# Fitting a minibinder to phosphoglycolate phosphatase

How does a small protein grip a surface that mixes short nonpolar side chains, exposed backbone and flexible charged groups? This site on phosphoglycolate phosphatase from Pseudomonadota poses that problem: a binder has to cover the greasy parts while compensating polar groups for the water they lose.

The target sequence is: MSAALEAVLFDLDGTLLDTAPDMVAALNTLLLERGREPVPFERARMQVSNGALGLLRLGFPELGEAQLEALRNRYLEIYARGLDRGTRLFPGLAEVLAALEARGLPWGIVTNKPAALTEPLLRSLNLAARCACVVSGDSLARRKPHPDPLLHAAASLGIPPSGAVYLGDAPRDIRAGRAAGMRTAAVAWGYLEAGEDPARWGADHLLSHPEEIMTLVFSGRTGR

The starting minibinder, 63 residues long, is: MRTPDGYKKLDQLSPEEKQEYRNEYREHLKRRAREAEESGDENAEALVEIVDNLEPFLDSLFG

Backbone model:
């Protein structure tokens, strides 16, 4: 752990961006269209890291996978219409990103979220031009927990995978980062399922607050 | 990545620098796959698949 980090890569949902307000609103809109009661926000947010199908399983627990897949397109249409109404950086991350940029340390995004949703969201939050790279869930044939997206991100940045840290709020993030040969950090402020313990995921670090990224990244650098 | 003003992206590397990083990636992936197999790591199968198709995979990164 003595080598200085050369880049910081983030998962998007539940790590960099608090997307639950808009993702849950889309689920509840779909539920109302289908004559169902909405799911309470605090229950639904625990499934956000599992994406559209995870939310759909929560809202339509009696349906099989084929039926859920048929609903997925409608969910995504609704979500895309309200993509950025409540979504913001998690508290503390604006300062973290500014500090990375001030030190010339590139940062990027590797997400299972589709490009058609990721790109407009980053533009509306004025983050698109600041990212050094973005790999979306449909950019490659294989997505997390496979290492391919992280290997592509590091290659596009011109750095070895061992020079990057990947931060994520799900076991798949830690699995992908370890497979790529990156330093890994589990973040506890994201969308953890009930009873889930990120300390058990095998990450190199467990972070409770976004400002701890500063300690992780700059502790090995002169002058911070 | 080696400048006082910041990092160089892949498309900013010279052909020689790009080839050097490709070689580093090759060795990195071989090492990761070997380590994963030796430790029984849950990622071993995915890494072995990458190494079994190593040059086409590297083409996808650096091509």

All structures here are computed, and every outcome is an assessment of a modelled interface rather than a measurement. Each variant makes one change to the running best, initially the starting design, and is compared with it.

## The helical face of the binder

Q: What happens with Arg32Met, in the binder's first helix?

A: It is predicted to bind far worse and is dropped. The arginine hydrogen-bonds to the backbone of target Arg178 and Ala179, whereas the methionine variant cannot be placed reliably on the target. Methionine's side chain has no hydrogen-bond donor, which may explain the loss.

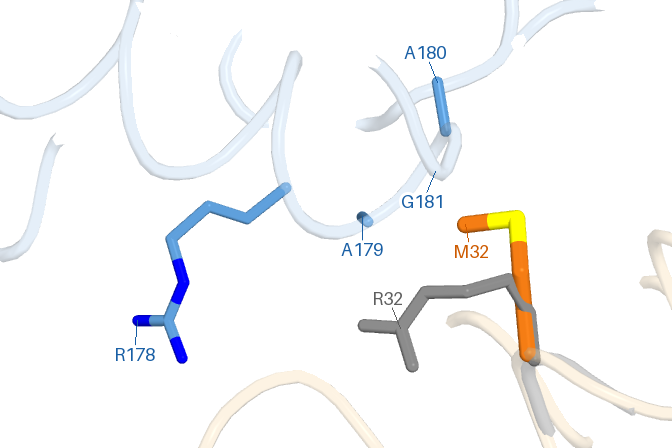
Arg32Met laid onto the earlier design's pose, with the old side chain gray, the new one orange, and target Arg178, Ala179, Ala180 and Gly181 blue. Here and below, any dashes link polar atoms that lie close in one sampled model; the text follows the consensus of the predictions, so the two can differ.

Q: How does Glu49Val, in the second helix, fare?

A: It underperforms badly in silico. The glutamate forms a salt bridge with target Arg142, and with valine no dependable complex emerges. A short hydrocarbon branch is presumably a poor partner for that charged group.

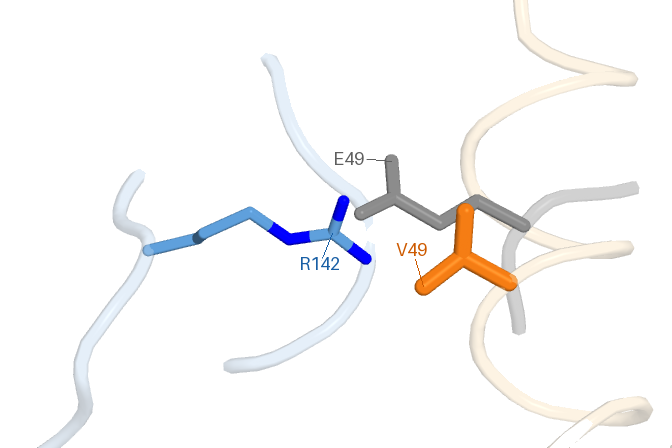
Glu49Val beside target Arg142.

Q: What does Leu61Phe do in the third helix?

A: It is predicted to be very damaging. Leucine rests against target His152 and Ala155, while phenylalanine leaves the binder's placement uncertain. Both are hydrophobic, so the difficulty may be the size and shape of the ring.

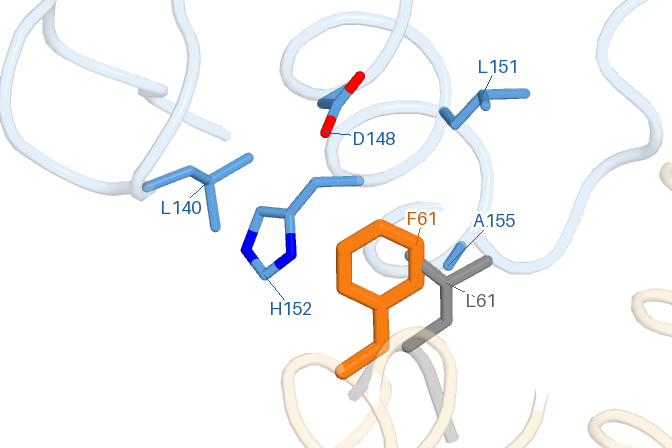
Leu61Phe among target Leu140, Asp148, Leu151, His152 and Ala155.

Q: And Asn43Asp, in the second helix?

A: It comes out ahead in the prediction and becomes the running best. Asparagine hydrogen-bonds to the backbone of target Arg175; aspartate instead forms a salt bridge with that arginine and still touches target Ala179. The likely benefit is a complementary charge added with almost no change in shape.

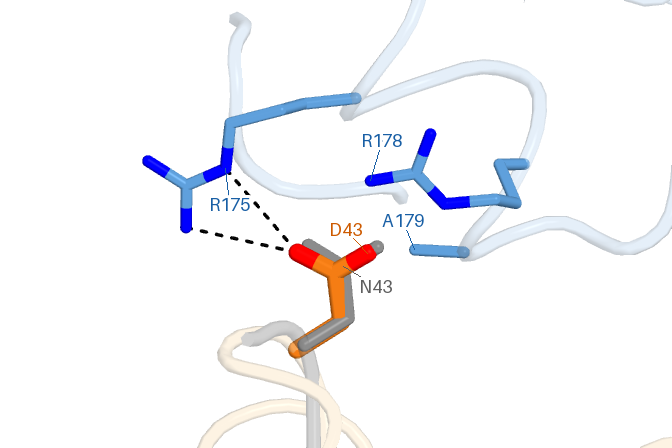
Asn43Asp with target Arg175, Arg178 and Ala179.

Q: Where does Phe57Met, in the third helix, leave the design?

A: The variant is expected to be a much weaker binder, so phenylalanine stays. The ring lies against target Asp148 and Leu151, and the methionine version has no trustworthy docked arrangement. A flexible chain may give up the ring's broad contact without offering anything in exchange.

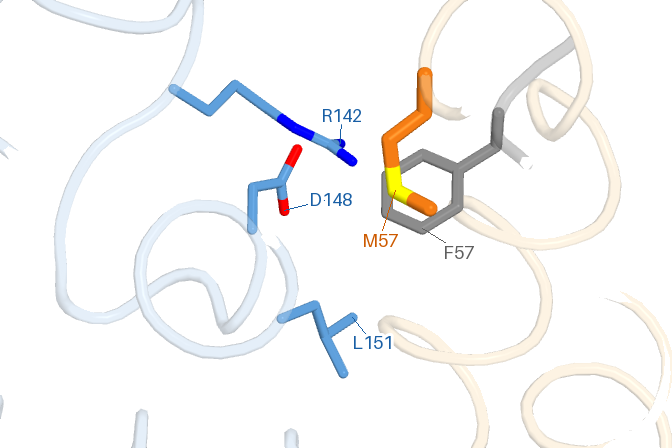
Phe57Met near target Arg142, Asp148 and Leu151.

## The binder's N-terminal loop and first helix

Q: What is the effect of Lys8Ile, in the loop before the first helix?

A: It falls far behind in the prediction. Lysine only grazes target Leu157 and Gly158, yet with isoleucine the model finds no convincing way to bind. Such faint contacts do not explain so large a loss.

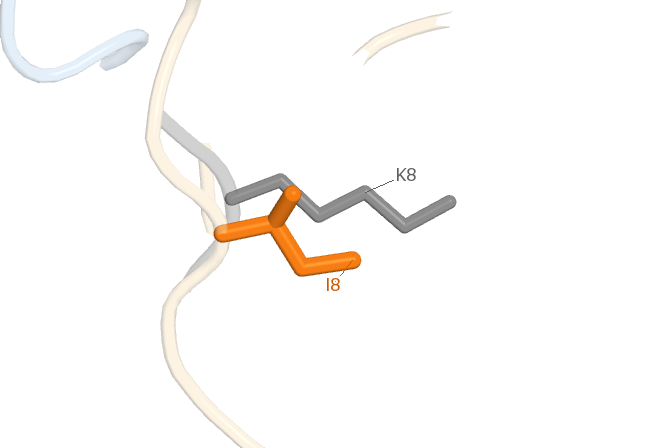
Lys8Ile, with no target residue near enough to draw.

Q: What about Arg2Thr, near the start of the chain?

A: It outperforms the running best in silico and is carried forward with Asp43. Arginine just brushes target Ala4 and Glu6, and threonine has no consistent partner. Elsewhere, binder Leu61 gains contact with target Leu151, while hydrogen bonds from binder Met1 and Tyr25 to the backbone of target Gly158 and Leu151, respectively, disappear. These shifts offer no clear cause for the gain.

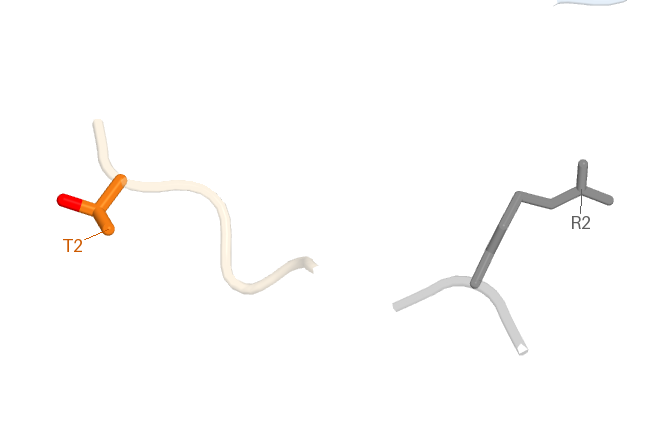
Arg2Thr, with the old binder laid onto the new pose and no target residue close enough to show.

Q: How does the first helix respond to Tyr21Leu?

A: The variant is predicted to bind better and becomes the running best. Leucine keeps tyrosine's packing against target Gly158, Ile159 and Pro160 but lacks its hydrogen bond to the Gly158 backbone. A salt bridge between binder Asp43 and target Arg178, present in the previous model, also goes. A compact aliphatic side chain may fit this target loop well enough to outweigh those losses.

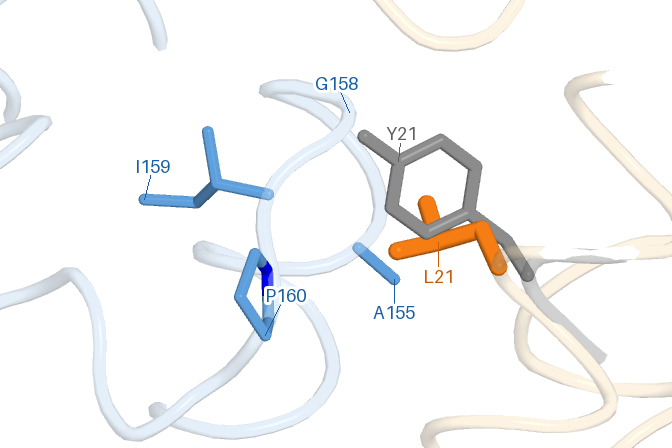
Tyr21Leu with target Ala155, Gly158, Ile159 and Pro160.

Q: Back in the binder's loop, what does Lys8Gly do?

A: It is predicted to be tolerated, without a gain, so lysine stays. Glancing contact with target Leu157 and Gly158 gives way to an equally light touch on Ser156. The lysine side chain thus seems dispensable, and isoleucine's trouble may come from its own branched, greasy bulk.

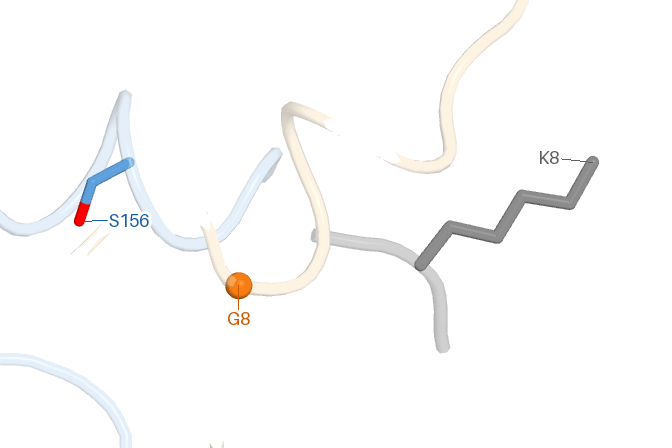
Lys8Gly near target Ser156, with the old binder laid onto the new pose.

## Packing positions across the interface

Q: How does Phe57Lys, in the third helix, compare?

A: It comes out about level in the prediction and is not adopted. Packing against target Asp148 and Leu151 is replaced by a salt bridge to Asp148. That pairing may compensate for the missing ring in a way that uncharged methionine cannot.

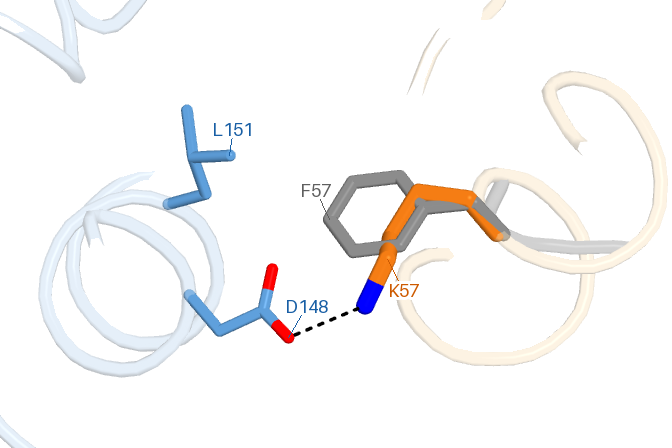
Phe57Lys beside target Asp148 and Leu151.

Q: Does Leu13Met, in the loop leading to the first helix, make a difference?

A: Predicted binding is about the same, and leucine remains. Methionine settles against target Gly158, which leucine scarcely reaches, but the closer contact apparently adds little.

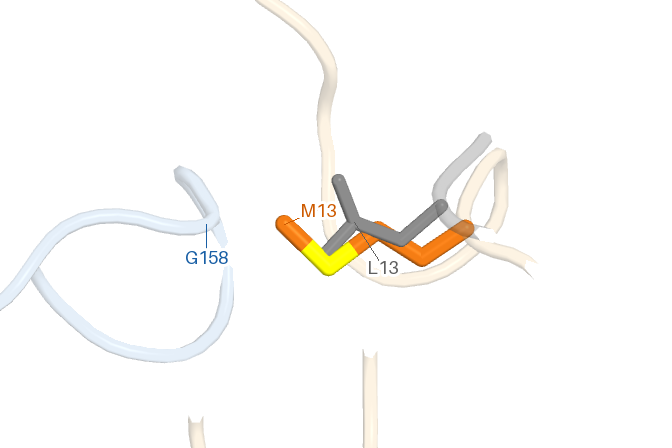
Leu13Met next to target Gly158.

Q: What follows from Glu24Ser, in the first helix?

A: It roughly matches the running best in silico and is not kept. Glutamate leans on target Pro160, while the shorter serine makes no lasting contact. This suggests that the glutamate contributes little.

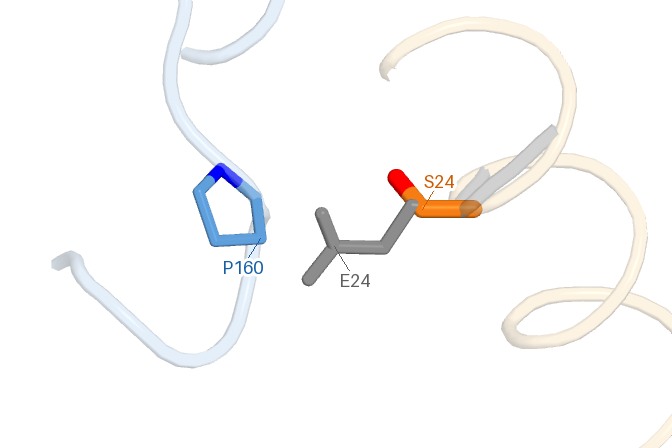
Glu24Ser near target Pro160.

Q: And Leu47Ile, in the second helix?

A: It is expected to bind about equally well, so leucine stays. Isoleucine retains the contact with target Ala179 and adds Pro147. Binder Ala46 also meets target His146 and Pro147, while binder Glu42 stops packing against target Arg175. The gains and the loss may cancel, or all be minor.

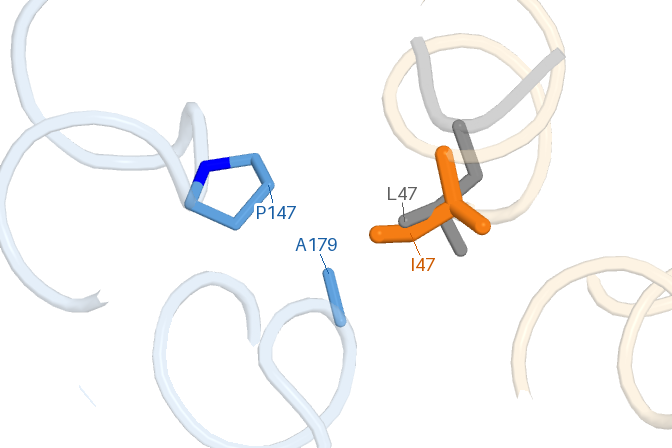
Leu47Ile with target Pro147 and Ala179.

## Contacts of the first and second helices

Q: What does Arg32Lys do in the first helix?

A: It is predicted to be neutral, and arginine is retained. Lysine preserves the hydrogen bond to the target Arg178 backbone and touches Gly181 instead of Ala179, with which binder Leu47 also loses contact. Set beside the methionine variant, this points to a need for a long, positively charged hydrogen-bond donor.

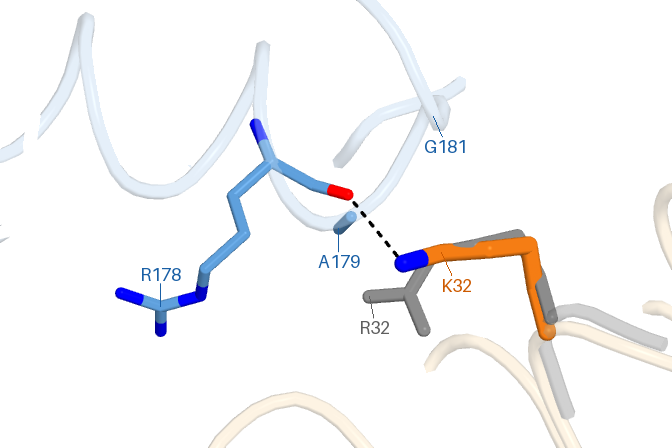
Arg32Lys with target Arg178, Ala179 and Gly181.

Q: How does Leu21Phe, in the same helix, turn out?

A: It is predicted to bind worse and is dropped. Phenylalanine keeps leucine's contacts with target Gly158, Ile159 and Pro160 and adds Ala155, while binder Met1, Tyr7 and Tyr25 gain hydrogen bonds to the target backbone. However, binder Glu24 leaves target Pro160, and Tyr25 loses its packing on target Ala154 and its bond to the Ile159 backbone. Since tyrosine also trails leucine here, an aromatic ring may crowd its neighbours.

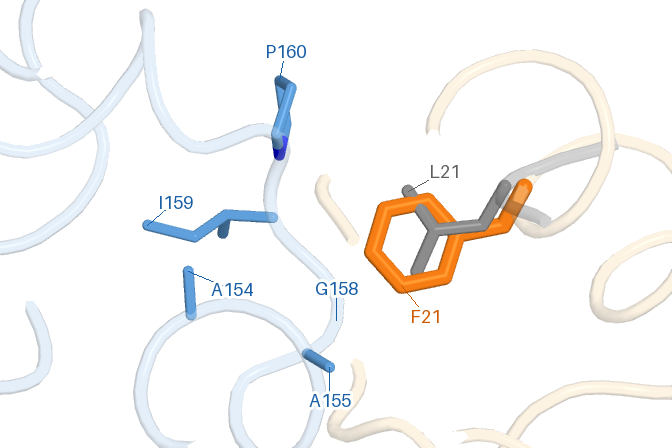
Leu21Phe among target Ala154, Ala155, Gly158, Ile159 and Pro160.

Q: What happens with Glu49Gln, in the second helix?

A: It performs about the same in silico, and glutamate stays. The salt bridge with target Arg142 becomes a hydrogen bond. Given the result with valine, a polar partner for this arginine seems to matter more than a full charge.

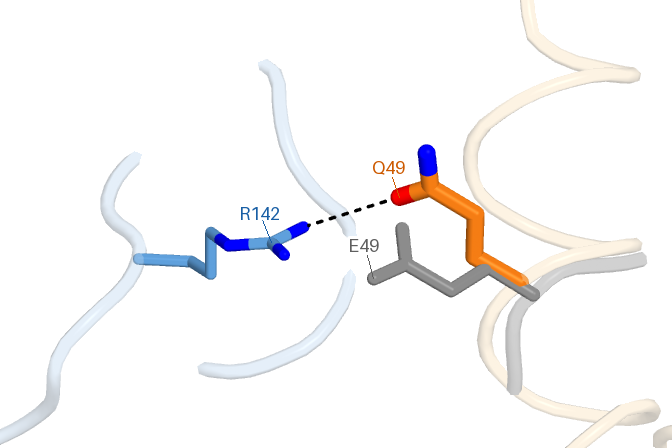
Glu49Gln beside target Arg142.

## The whole interface

The best design overall carries Arg2Thr, Tyr21Leu and Asn43Asp. It is predicted to bind far better than the starting design, and its interface is modelled with confidence.

Its sequence is: MTTPDGYKKLDQLSPEEKQELRNEYREHLKRRAREAEESGDEDAEALVEIVDNLEPFLDSLFG

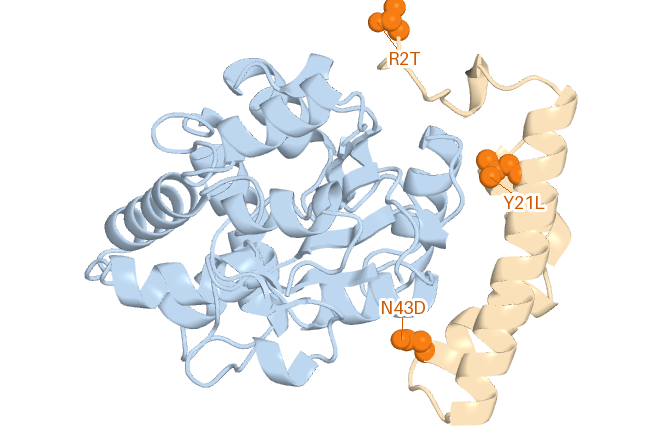
The final complex, with the target pale blue, the binder pale orange, and the side chains changed by Arg2Thr, Tyr21Leu and Asn43Asp as orange spheres.

The predictions favor a binder that covers the target's nonpolar patch with side chains of suitable size. Binder Leu21 sits on the target loop from Gly158 to Pro160, and binder Leu61 on target Leu151, His152 and Ala155. Binder Leu10, Tyr25, His28, Leu29 and Phe62 extend this cover, though no variant tests them. Position 57 accepts either a phenylalanine that packs or a lysine that pairs with target Asp148.

Around that patch, the predictions favor matched polar partners: aspartate at binder position 43 for target Arg175, glutamate or glutamine at 49 for target Arg142, and arginine or lysine at 32 for the target Arg178 backbone. They disfavor nonpolar replacements at 32 and 49, aromatic rings at 21 and 61, and methionine at 57. They also prefer threonine to arginine at 2 and penalize isoleucine at 8, so even loop positions with little target contact deserve care.